Biochemist: The target is a putative transcription regulator with an HTH domain, from Oscillatoriophycideae, and the binder is an antibody Fv. Residues are numbered sequentially along each chain shown.
Target sequence: MMSGLKTPSNYYLELVTSFPPRPITNEEELIANQNRINFILDKGLLNEDEKDYLRVFGMLVYEYEEKHKPMPKLEGVDLLKAVMEE
Starting binder, heavy (H:) and light (L:) chains: VH: QVQLVQSGAEVKKPGASVKVSCKVSGYNIFALIVHWVRQAPGKGLEWMGGFIGVFDAAIYAQKFQGRVTMTEDTSTDTAYMELSSLRSEDTAVYYCATSDVFISGSVVLDPWGRGTLVTVSS VL: QSALTQPPSASGSPGQSVTISCTGTSSDVGGYSSFSWYQQHPGKAPKLMIYENSKRPSGVPDRFSGSKSGNTASLTVSGLQAEDEADYYCSSRGSSAVSAVFGTGTKVTVL

Predicted structure:
């Protein structure tokens, strides 16, 4: 819905341009994102642009953490194979 | 340094509700998960759920879904846990504890509040 | 889903070492298997002693050490002292990145 969209502030665009949020795919990228997050948090009180910017990083970190929860070896396909081979 | 100050002890009758507060100071509650953990007398620690500041949303342990509500008031930096339809087995000490939303690896609860005793008796 | 089993009790004499195990099933360990340990004295809140399997927060003595092998985490208390008499709980992440599961607890007695 067009009425729900607003032009980003110049400050928000500066935050994004300085360090664009991107999917996290490895530990080195996670650490770089955490350093950026801490830089923003260390300023103290957060304005709404900083909160919105950090919310995007919250989603990226959460996604990365969820992907690094491995399935047990015998769940899913491996478990089915073990049962069938008896 | 993060400090957590919880509301005082409560005595409730079965069927009532209780709302426990946890005031956070020394860190931005937006960057925290405020967890609620209870401990019945002589029993172990039981995770109930957590409120995720950046997402303004809670995740509840399945056992408590439908009976628990976790909220935050950012104007007072205070987290709340409300448990409804109380039973005698809900008698416990209720702790708040925090973890950092942005630190990966595991849920690490540090610090903890001192706990709030809720007694449910007829 | 997740269950972490600990022995109900453990004991040692002053100056000895005590090791507490914490074992999860393969479905509740998670790939990270990052374990924490909490100490709780009677009437007090739990206190974080070990995180990320083996790291100590500031102020926790180095006689507390943690390790992990497979689905089993271990807490070792060396140079046992009277104040170490407490309940000890392991913890790991639960079904999501923000949920926690606690072990059944171990009462450590100093003889």
């Amino acid at each position: 819905m067009m009425s729900g969209l607003k032009t980003p502030s110049n400050y928000y665009l500066e935050l994004v341009t300085s360090f664009p949020p991107r999917p996290i795919t490895n530990e080195e990228e996670l650490i770089a994102n955490q350093n950026r997050i801490n830089f923003i948090l260390d300023k103290g009180l957060l304005n709404e642009d900083e909160k919105d910017y950090l919310r995007v990083f919250g989603m990226l970190v959460y996604e990365y953490e969820e992907k690094h929860k491995p399935m047990p070896k015998l769940e899913g396909v491996d478990l089915l194979k073990a049962v069938m081979e008896e | 340094q993060v400090q957590l100050v919880q509301s005082g002890a409560e005595v409730k009758k079965p069927g009532a509700s209780v709302k426990v507060s946890c005031k956070v100071s020394g860190y931005n509650i937006f960057a925290l998960i405020v967890h609620w953990v209870r401990q019945a007398p002589g029993k172990g620690l039981e995770w109930m759920g957590g409120f995720i500041g950046v997402f303004d949303a809670a995740i509840y342990a399945q056992k408590f879904q439908g009976r628990v509500t976790m909220t935050e008031d950012t104007s007072t930096d205070t987290a709340y846990m409300e448990l409804s339809s109380l039973r005698s087995e809900d008698t416990a000490v209720y702790y708040c504890a925090t973890s950092d939303v942005f630190i990966s690896g595991s849920v690490v609860l540090d610090p903890w509040g001192r706990g709030t005793l809720v007694t449910v008796s007829s | 889903q997740s269950a972490l089993t600990q022995p109900p009790s453990a004991s040692g004499s002053p100056g000895q070492s005590v090791t507490i195990s914490c074992t999860g099933t393969s479905s509740d360990v998670g790939g990270y298997s990052s374990f924490s340990w909490y100490q709780q004295h009677p009437g007090k809140a739990p206190k974080l002693m070990i995180y990320e399997n083996s790291k100590r927060p500031s102020g926790v003595p180095d006689r507390f050490s943690g390790s992990k092998s497979g689905n089993t985490a271990s807490l070792t208390v060396s140079g046992l002292q009277a104040e170490d008499e407490a309940d000890y709980y392991c913890s790991s992440r639960g079904s999501s990145a923000v949920s926690a599961v606690f072990g059944t607890g171990t009462k450590v007695t100093v003889l």
Structures and binding effects here are all model predictions, not measurements, so experiments may show something different.

Statement: in the starting design, which is the current lead, H:Phe55Trp + H:Phe102Leu + L:Gly30Val + L:Tyr32Trp would impair recognition of the target. True?

Structural biologist: True, recognition is predicted to be impaired, so the starting design stays the current lead. In CDR-H3, H:Phe102 packs against target Ile37, Leu41, Leu54, Phe57 and Gly58, and its backbone hydrogen-bonds to target Gln34. In CDR-H2, H:Phe55 covers target Gly58 and Met59. The two CDR-L1 residues only graze the target around Pro70. The mutant yields no dependable pose, so its new contacts can't be read. Leucine's smaller, non-aromatic side chain may cover the surface under H:Phe102 less well, but four mutations came together.

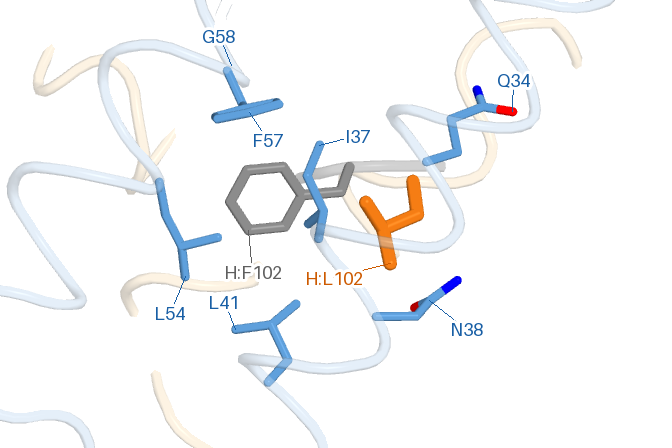
H:Phe102Leu, with the old side chain in gray, the new one in orange and target residues, including Ile37, Leu54 and Phe57, in blue. These views use one predicted model apiece and draw its polar contacts as dashes; some don't hold up in repeat predictions, and the text doesn't count them.

Biochemist: Evaluate H:Tyr27Gly + H:Phe55Asp + H:Ser104Arg + L:Gly31Met: better binder, worse binder, or equivalent?

Structural biologist: Worse binder, by prediction; the current lead is unchanged. H:Phe55 is the main contact lost from view, since this mutant's pose is also unreliable. H:Tyr27 in CDR-H1 merely brushes target Leu41, H:Ser104 in CDR-H3 brushes target Leu30 and Glu65, and L:Gly31 in CDR-L1 lies near target Lys69 and Pro70. Aspartate probably suits the apolar contact with target Met59 poorly, because it is charged.

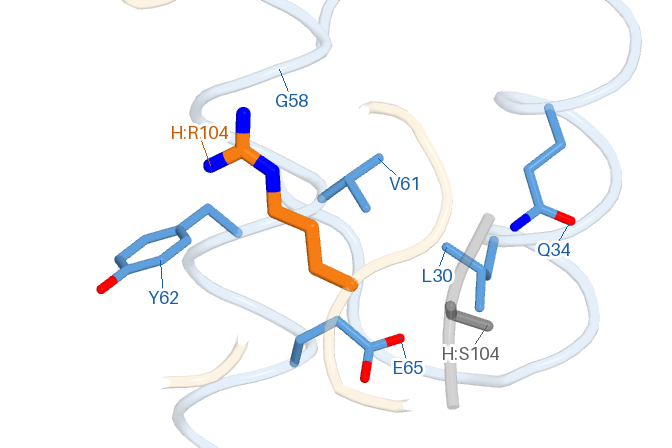
H:Ser104Arg, with the mutant laid onto the earlier design's pose, near target Leu30, Tyr62 and Glu65.

Biochemist: Indicate whether H:Tyr27Ser + H:Phe30Tyr + H:Val54Leu + L:Tyr32Ile raises, lowers, or preserves binding to the target.

Structural biologist: It is predicted to lower it, and the current lead stands. H:Phe30, in CDR-H1, packs on target Leu46, Lys51, Leu54 and Arg55. H:Val54, in CDR-H2, gives a backbone hydrogen bond to target Arg55. Neither contact can be followed into the mutant, whose pose is uncertain. One possible cause is tyrosine's hydroxyl, which adds polarity beside target leucines.

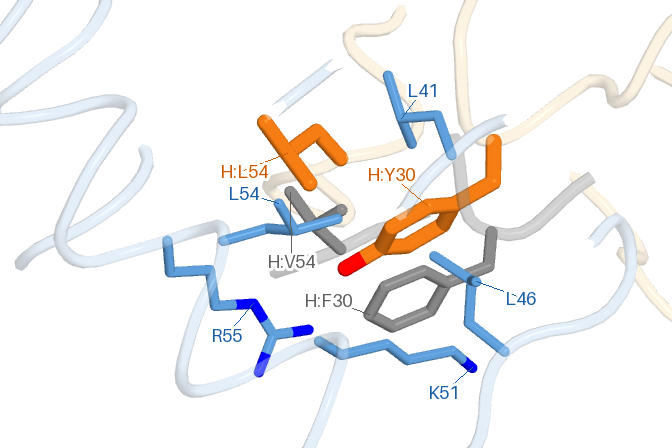
H:Phe30Tyr and H:Val54Leu, with target Leu46, Lys51, Leu54 and Arg55 among the residues drawn.

Biochemist: Statement: H:Phe102Arg + L:Ser26Arg + L:Tyr32Gln would impair recognition of the target. True?

Structural biologist: True, the prediction is impaired recognition, and the current lead is kept. L:Ser26, in CDR-L1, has no lasting target contact and L:Tyr32 has only a light one, so H:Phe102 is the substantial contact at stake. The mutant's own pose can't be trusted. Arginine would bring a positive charge to a largely hydrophobic patch, which may be unfavorable.

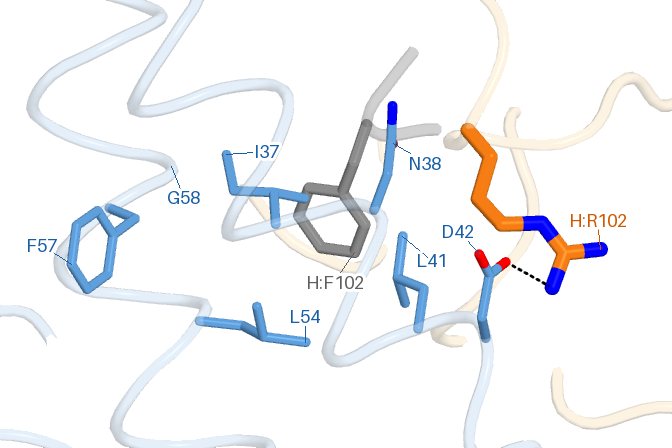
H:Phe102Arg, with target Ile37, Leu41, Leu54 and Phe57 among the residues drawn.

Biochemist: Evaluate H:Tyr27Ser + H:Phe102Val + L:Gly30Gln: better binder, worse binder, or equivalent?

Structural biologist: Worse binder, as modelled, with no change to the current lead. H:Tyr27 and L:Gly30 start with only slight contacts, to target Leu41 and Pro70 respectively. H:Phe102 has the broad contact, and again no trustworthy pose shows what replaces it. Valine is hydrophobic but much smaller than phenylalanine, so it may leave that surface partly uncovered.

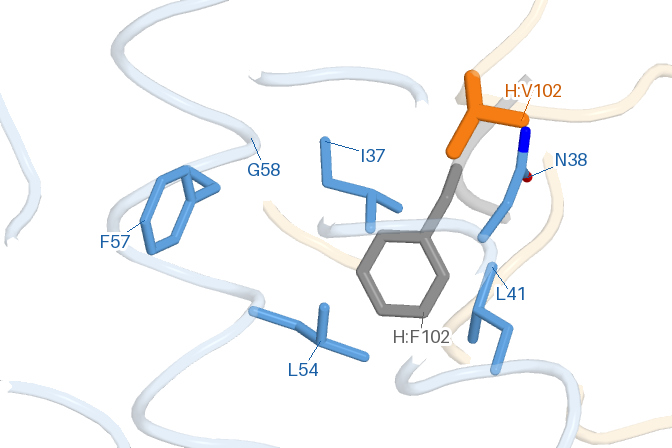
H:Phe102Val, with target Ile37, Leu41, Leu54 and Phe57 among the residues drawn.

Biochemist: Indicate whether H:Phe102Ile + H:Ser104Thr + L:Ser26Val raises, lowers, or preserves binding to the target.

Structural biologist: The prediction is that it lowers it; the current lead remains. H:Ser104 touches target Leu30 and Glu65 only lightly, and L:Ser26 touches nothing steadily. The mutant's contacts are unresolved. Isoleucine keeps H:102 hydrophobic but lacks the aromatic ring, which may matter here.

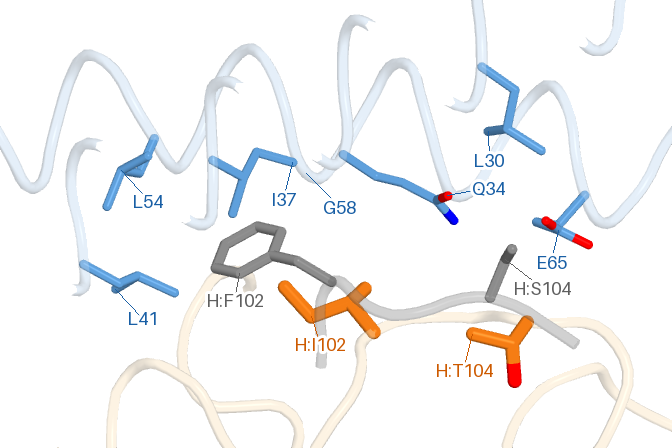
H:Phe102Ile and H:Ser104Thr, with target Gln34, Ile37, Leu54 and Glu65 among the residues drawn.

Biochemist: Statement: H:Asp100Asn + H:Ile103Leu + H:Gly105Asn would impair recognition of the target. True?

Structural biologist: Not true; recognition is predicted to improve, and all three CDR-H3 mutations carry forward into the current lead. Position H:100 has no steady contact before or after, and H:103 just brushes target Gln34 in both designs. H:Gly105 gives up its backbone hydrogen bond to target Glu65, while H:Asn105 lightly touches Glu65 and Lys69. As the pose shifts, H:Ser106 gains hydrogen bonds to Glu65 through both backbone and side chain. Those may offset the lost bond, but the contacts don't show which mutation helps.

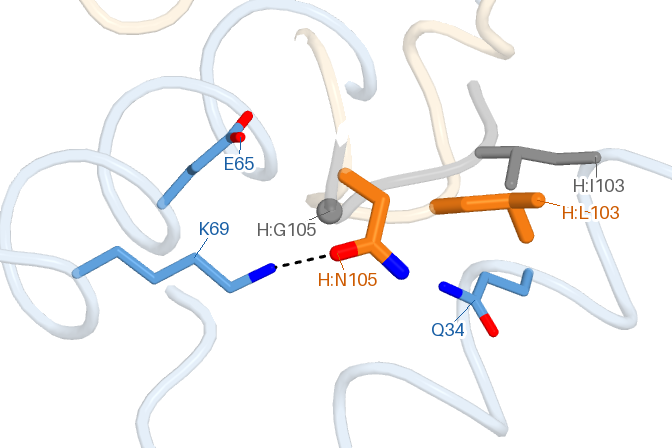
H:Gly105Asn and H:Ile103Leu, with target Gln34, Glu65 and Lys69.

Biochemist: Evaluate H:Asn28Leu + H:Val101Phe + L:Ser34Leu + L:Ser96Arg on that lead: better binder, worse binder, or equivalent?

Structural biologist: Better binder, by a large predicted margin, so all four join the current lead. In CDR-H1, H:28 goes from grazing contact to packing on target Gly44 and Leu46. In CDR-H3, H:Val101 only brushes target Val61, whereas H:Phe101 packs on Gly58 and Tyr62. In CDR-L3, L:Arg96 forms a salt bridge with target Glu66. L:34, in CDR-L1, has no steady contact either way. The backbone bonds from H:Val54 to Arg55 and H:Ser106 to Glu65 disappear. Added hydrophobic contact and paired opposite charges plausibly outweigh them, though the shares can't be separated.

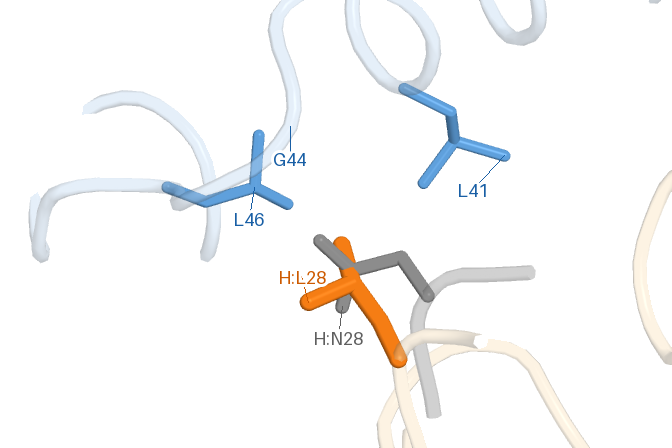
H:Asn28Leu, with target Leu41, Gly44 and Leu46.

Biochemist: Indicate whether H:Leu28Asn + H:Leu103Arg + H:Asn105Gly + L:Ser95Asn raises, lowers, or preserves binding to the target.

Structural biologist: It is predicted to lower it greatly, so the current lead stays put. H:Asn28 keeps target Leu46 but loses Gly44. H:Leu103 packs on target Gln34 and Asn38, while arginine there only brushes Gln34 and Glu65. H:Gly105 recovers its backbone bond to Glu65, yet the L:Arg96 salt bridge with Glu66 is lost. L:95, in CDR-L3, has no steady contact in either design. Swapping two hydrophobic leucines for polar or charged side chains may be part of the cost.

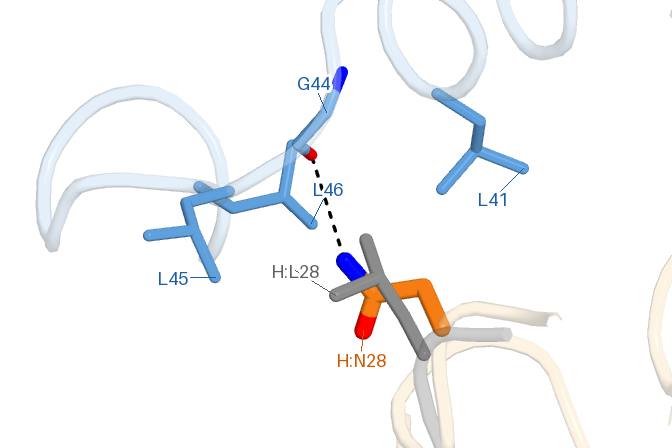
H:Leu28Asn, with target Leu41, Gly44, Leu45 and Leu46.

Biochemist: Statement: H:Leu28Gly + H:Phe102Asn + H:Leu103Ser would impair recognition of the target. True?

Structural biologist: True, recognition is predicted to be severely impaired, and the current lead holds. H:Gly28 loses its target contacts, and H:Ser103 is left with slight ones. H:Asn102 makes side-chain hydrogen bonds to the backbone of target Gln34 and to Asn38, but no longer packs on Leu54 or Gly58. H:Phe101 also leaves Tyr62. The new polar bonds seem not to repay the lost hydrophobic contact.

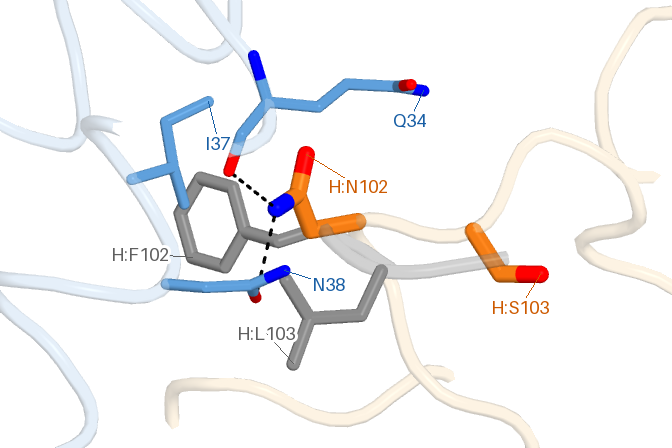
H:Phe102Asn and H:Leu103Ser, with the old binder laid onto the new pose, near target Gln34, Ile37 and Asn38.

Biochemist: Evaluate H:Tyr27Lys + H:Ala31Met + L:Arg93Tyr: better binder, worse binder, or equivalent?

Structural biologist: Worse binder, with a large predicted loss; the current lead is untouched. H:Met31, in CDR-H1, still packs on target Leu41, as H:Ala31 does, while H:Lys27 loses its light touch there. In CDR-L3, the side chain of L:Arg93 hydrogen-bonds to the backbone of target Glu65, and L:Tyr93 has no steady contact. H:Leu103 also leaves Gln34 and Asn38. Losing a positive charge near acidic Glu65 may contribute.

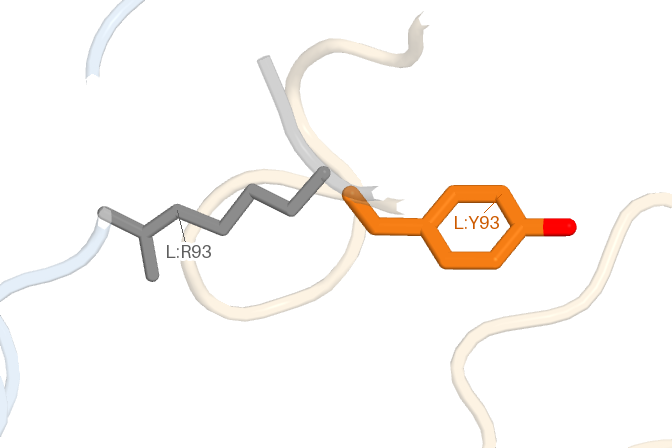
L:Arg93Tyr, with the old binder laid onto the new pose and no target residue close enough to be drawn.

Biochemist: Indicate whether H:Tyr27Lys + H:Leu28Val + L:Gly31Arg raises, lowers, or preserves binding to the target.

Structural biologist: It lowers it sharply in the prediction, leaving the current lead as it is. H:Val28 only skims target Gly44 and loses Leu46. H:Lys27 has no steady contact, and L:Arg31 trades a light touch on target Pro70 for one on Pro72. Valine is smaller than leucine, which could explain the thinner contact at H:28.

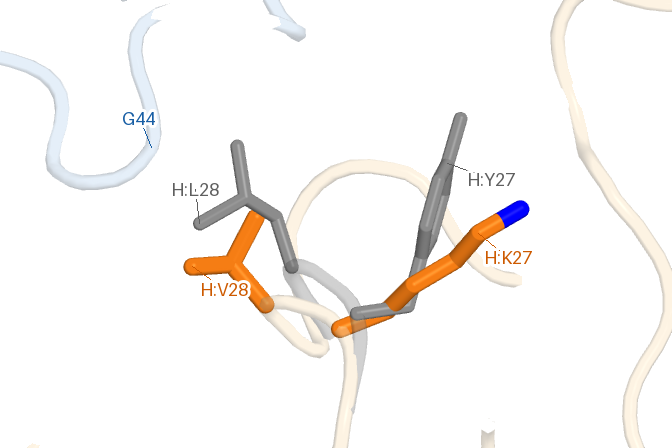
H:Leu28Val and H:Tyr27Lys, with the old binder laid onto the new pose, near target Gly44.

Biochemist: Statement: H:Phe30Ile + H:Phe101Tyr + L:Gly30Arg + L:Ser95Gly would impair recognition of the target. True?

Structural biologist: True, a large impairment is predicted, and the current lead survives. H:Ile30 keeps target Lys51 but loses Leu46, Leu54 and Arg55. H:Tyr101 gains a side-chain hydrogen bond to the backbone of Gly58 and packs on Val61, but leaves Tyr62. L:Arg30 only skims Pro72, and L:Gly95 contacts nothing steadily. Isoleucine's smaller side chain may account for the reduced contact at H:30.

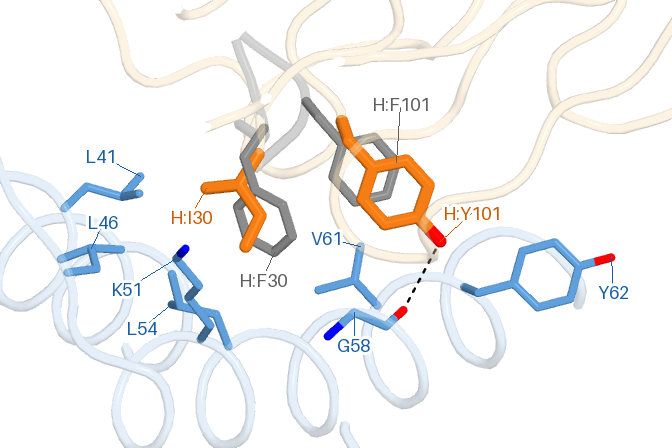
H:Phe30Ile and H:Phe101Tyr, with target Leu46, Lys51, Gly58 and Tyr62 among the residues drawn.

Biochemist: Evaluate H:Ala31Gly + H:Phe102Tyr + L:Ser33Phe: better binder, worse binder, or equivalent?

Structural biologist: Worse binder, and by a wide predicted margin, so the current lead continues. H:Tyr102 keeps the backbone bond to target Gln34, adds a hydrogen bond to Asn38 and packs on Leu41, but loses Leu54 and Gly58. H:Gly31 is reduced to brushing Leu41. L:Phe33, in CDR-L1, gains packing on Pro72, while H:Leu103 loses Gln34 and Asn38. Tyrosine's added polar hydroxyl may disfavor the original hydrophobic contact.

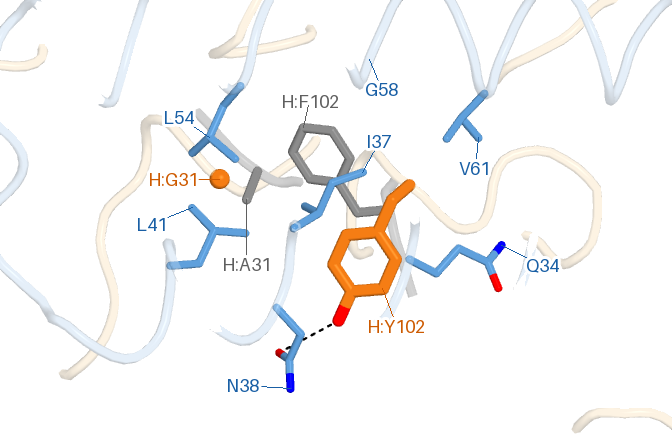
H:Phe102Tyr and H:Ala31Gly, with target Gln34, Asn38, Leu41 and Leu54 among the residues drawn.

Biochemist: Indicate whether H:Phe30Ser + H:Ala57Tyr + H:Leu103Phe raises, lowers, or preserves binding to the target.

Structural biologist: A large drop is predicted, and the current lead is retained. H:Phe30 and H:Leu103 both pack on the target in the lead, whereas H:Ala57, in CDR-H2, has no steady contact. The mutant has no pose firm enough to interpret. Serine is small and polar, a likely poor substitute for phenylalanine at H:30.

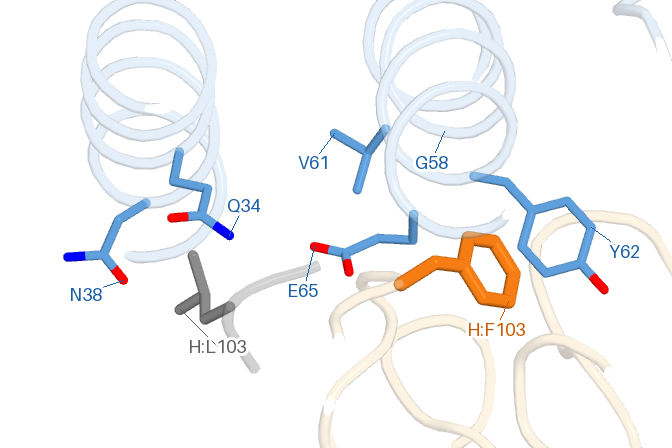
H:Leu103Phe, with the mutant laid onto the earlier design's pose, near target Gln34, Asn38 and Tyr62.

Biochemist: Statement: H:Ile29Leu + H:Ile33Thr + H:Ala57Ser + H:Val108Ile would impair recognition of the target. True?

Structural biologist: Not true; recognition is predicted to improve, and all four mutations enter the current lead. None of the original residues steadily contacts the target, and of the new ones only H:Ile108, in CDR-H3, does so much as brush Leu80. The gains appear elsewhere: H:Tyr27 packs on target Val83, H:Asn100 on Leu80 and H:Leu103 on Leu79. The contacts don't explain how the mutations bring this about.

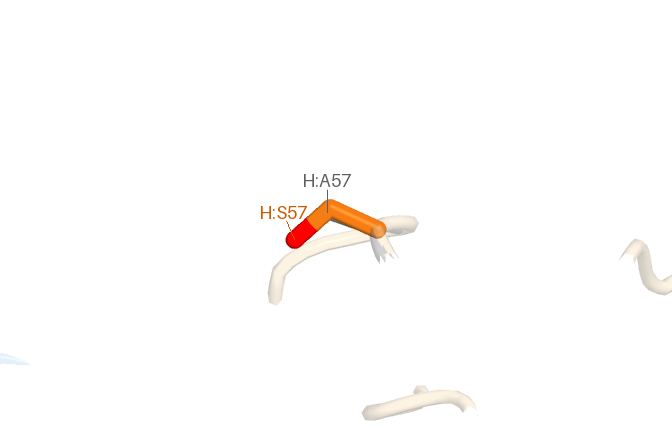
H:Ala57Ser, with the old binder laid onto the new pose and no target residue close enough to be drawn.

Biochemist: Evaluate H:Phe30Leu + H:Phe102Asn + L:Tyr51Leu + L:Asn53Arg on that lead: better binder, worse binder, or equivalent?

Structural biologist: Worse binder, with a large predicted loss. The mutations touch two main heavy-chain contacts, H:Phe30 and H:Phe102, plus L:Tyr51, a framework residue packing on target Met84. L:Asn53, in CDR-L2, only grazes Pro72. No reliable pose emerges. Replacing three aromatic side chains at once may remove too much contact.

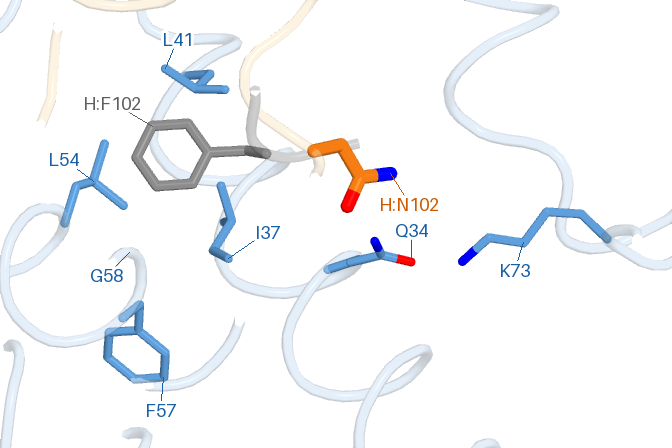
H:Phe102Asn, with the mutant laid onto the earlier design's pose, near target Ile37, Leu54 and Phe57.

Biochemist: Which design is best overall, and what does this target want from a binder?

Structural biologist: The best is the lead that includes H:Ile29Leu + H:Ile33Thr + H:Ala57Ser + H:Val108Ile, along with the seven mutations carried forward earlier. It is predicted to bind far better than the starting design.
Final binder: VH: QVQLVQSGAEVKKPGASVKVSCKVSGYLLFALTVHWVRQAPGKGLEWMGGFIGVFDSAIYAQKFQGRVTMTEDTSTDTAYMELSSLRSEDTAVYYCATSNFFLSNSVILDPWGRGTLVTVSS VL: QSALTQPPSASGSPGQSVTISCTGTSSDVGGYSLFSWYQQHPGKAPKLMIYENSKRPSGVPDRFSGSKSGNTASLTVSGLQAEDEADYYCSSRGSRAVSAVFGTGTKVTVL

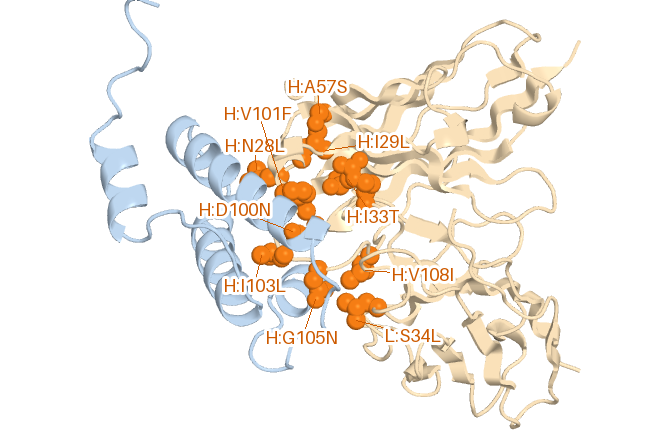
The whole final complex, with the target in pale blue, the binder in pale orange and the side chains that differ from the start as orange spheres.

The predictions favor a hydrophobic heavy-chain core. Keep phenylalanine at H:30, against target Leu46, Lys51, Leu54 and Arg55, and at H:102, against Ile37, Leu54 and Gly58. Every replacement tried at either position, whether smaller, polar or charged, falls in a worse mutant. Phenylalanine also looks best at H:101, over Gly58 and Tyr62, and at H:55, over Gly58, Met59 and Tyr62. Leucine is favored at H:28, on Gly44 and Leu46, and at H:103, on Gln34, Asn38 and Leu79.

The light chain should offer positive charge to the acidic side of the site: L:Arg96 pairs with target Glu66, L:Arg93 hydrogen-bonds to the backbone of Glu65, and L:Lys55 pairs with Asp78. At H:105, asparagine is favored, its side chain hydrogen-bonding to the backbone of Met71.

Avoid trimming or charging the aromatic positions, and don't count on new hydrogen bonds to repay lost hydrophobic contact. These lessons stay tentative, because every mutant combines several mutations and none isolates a single one.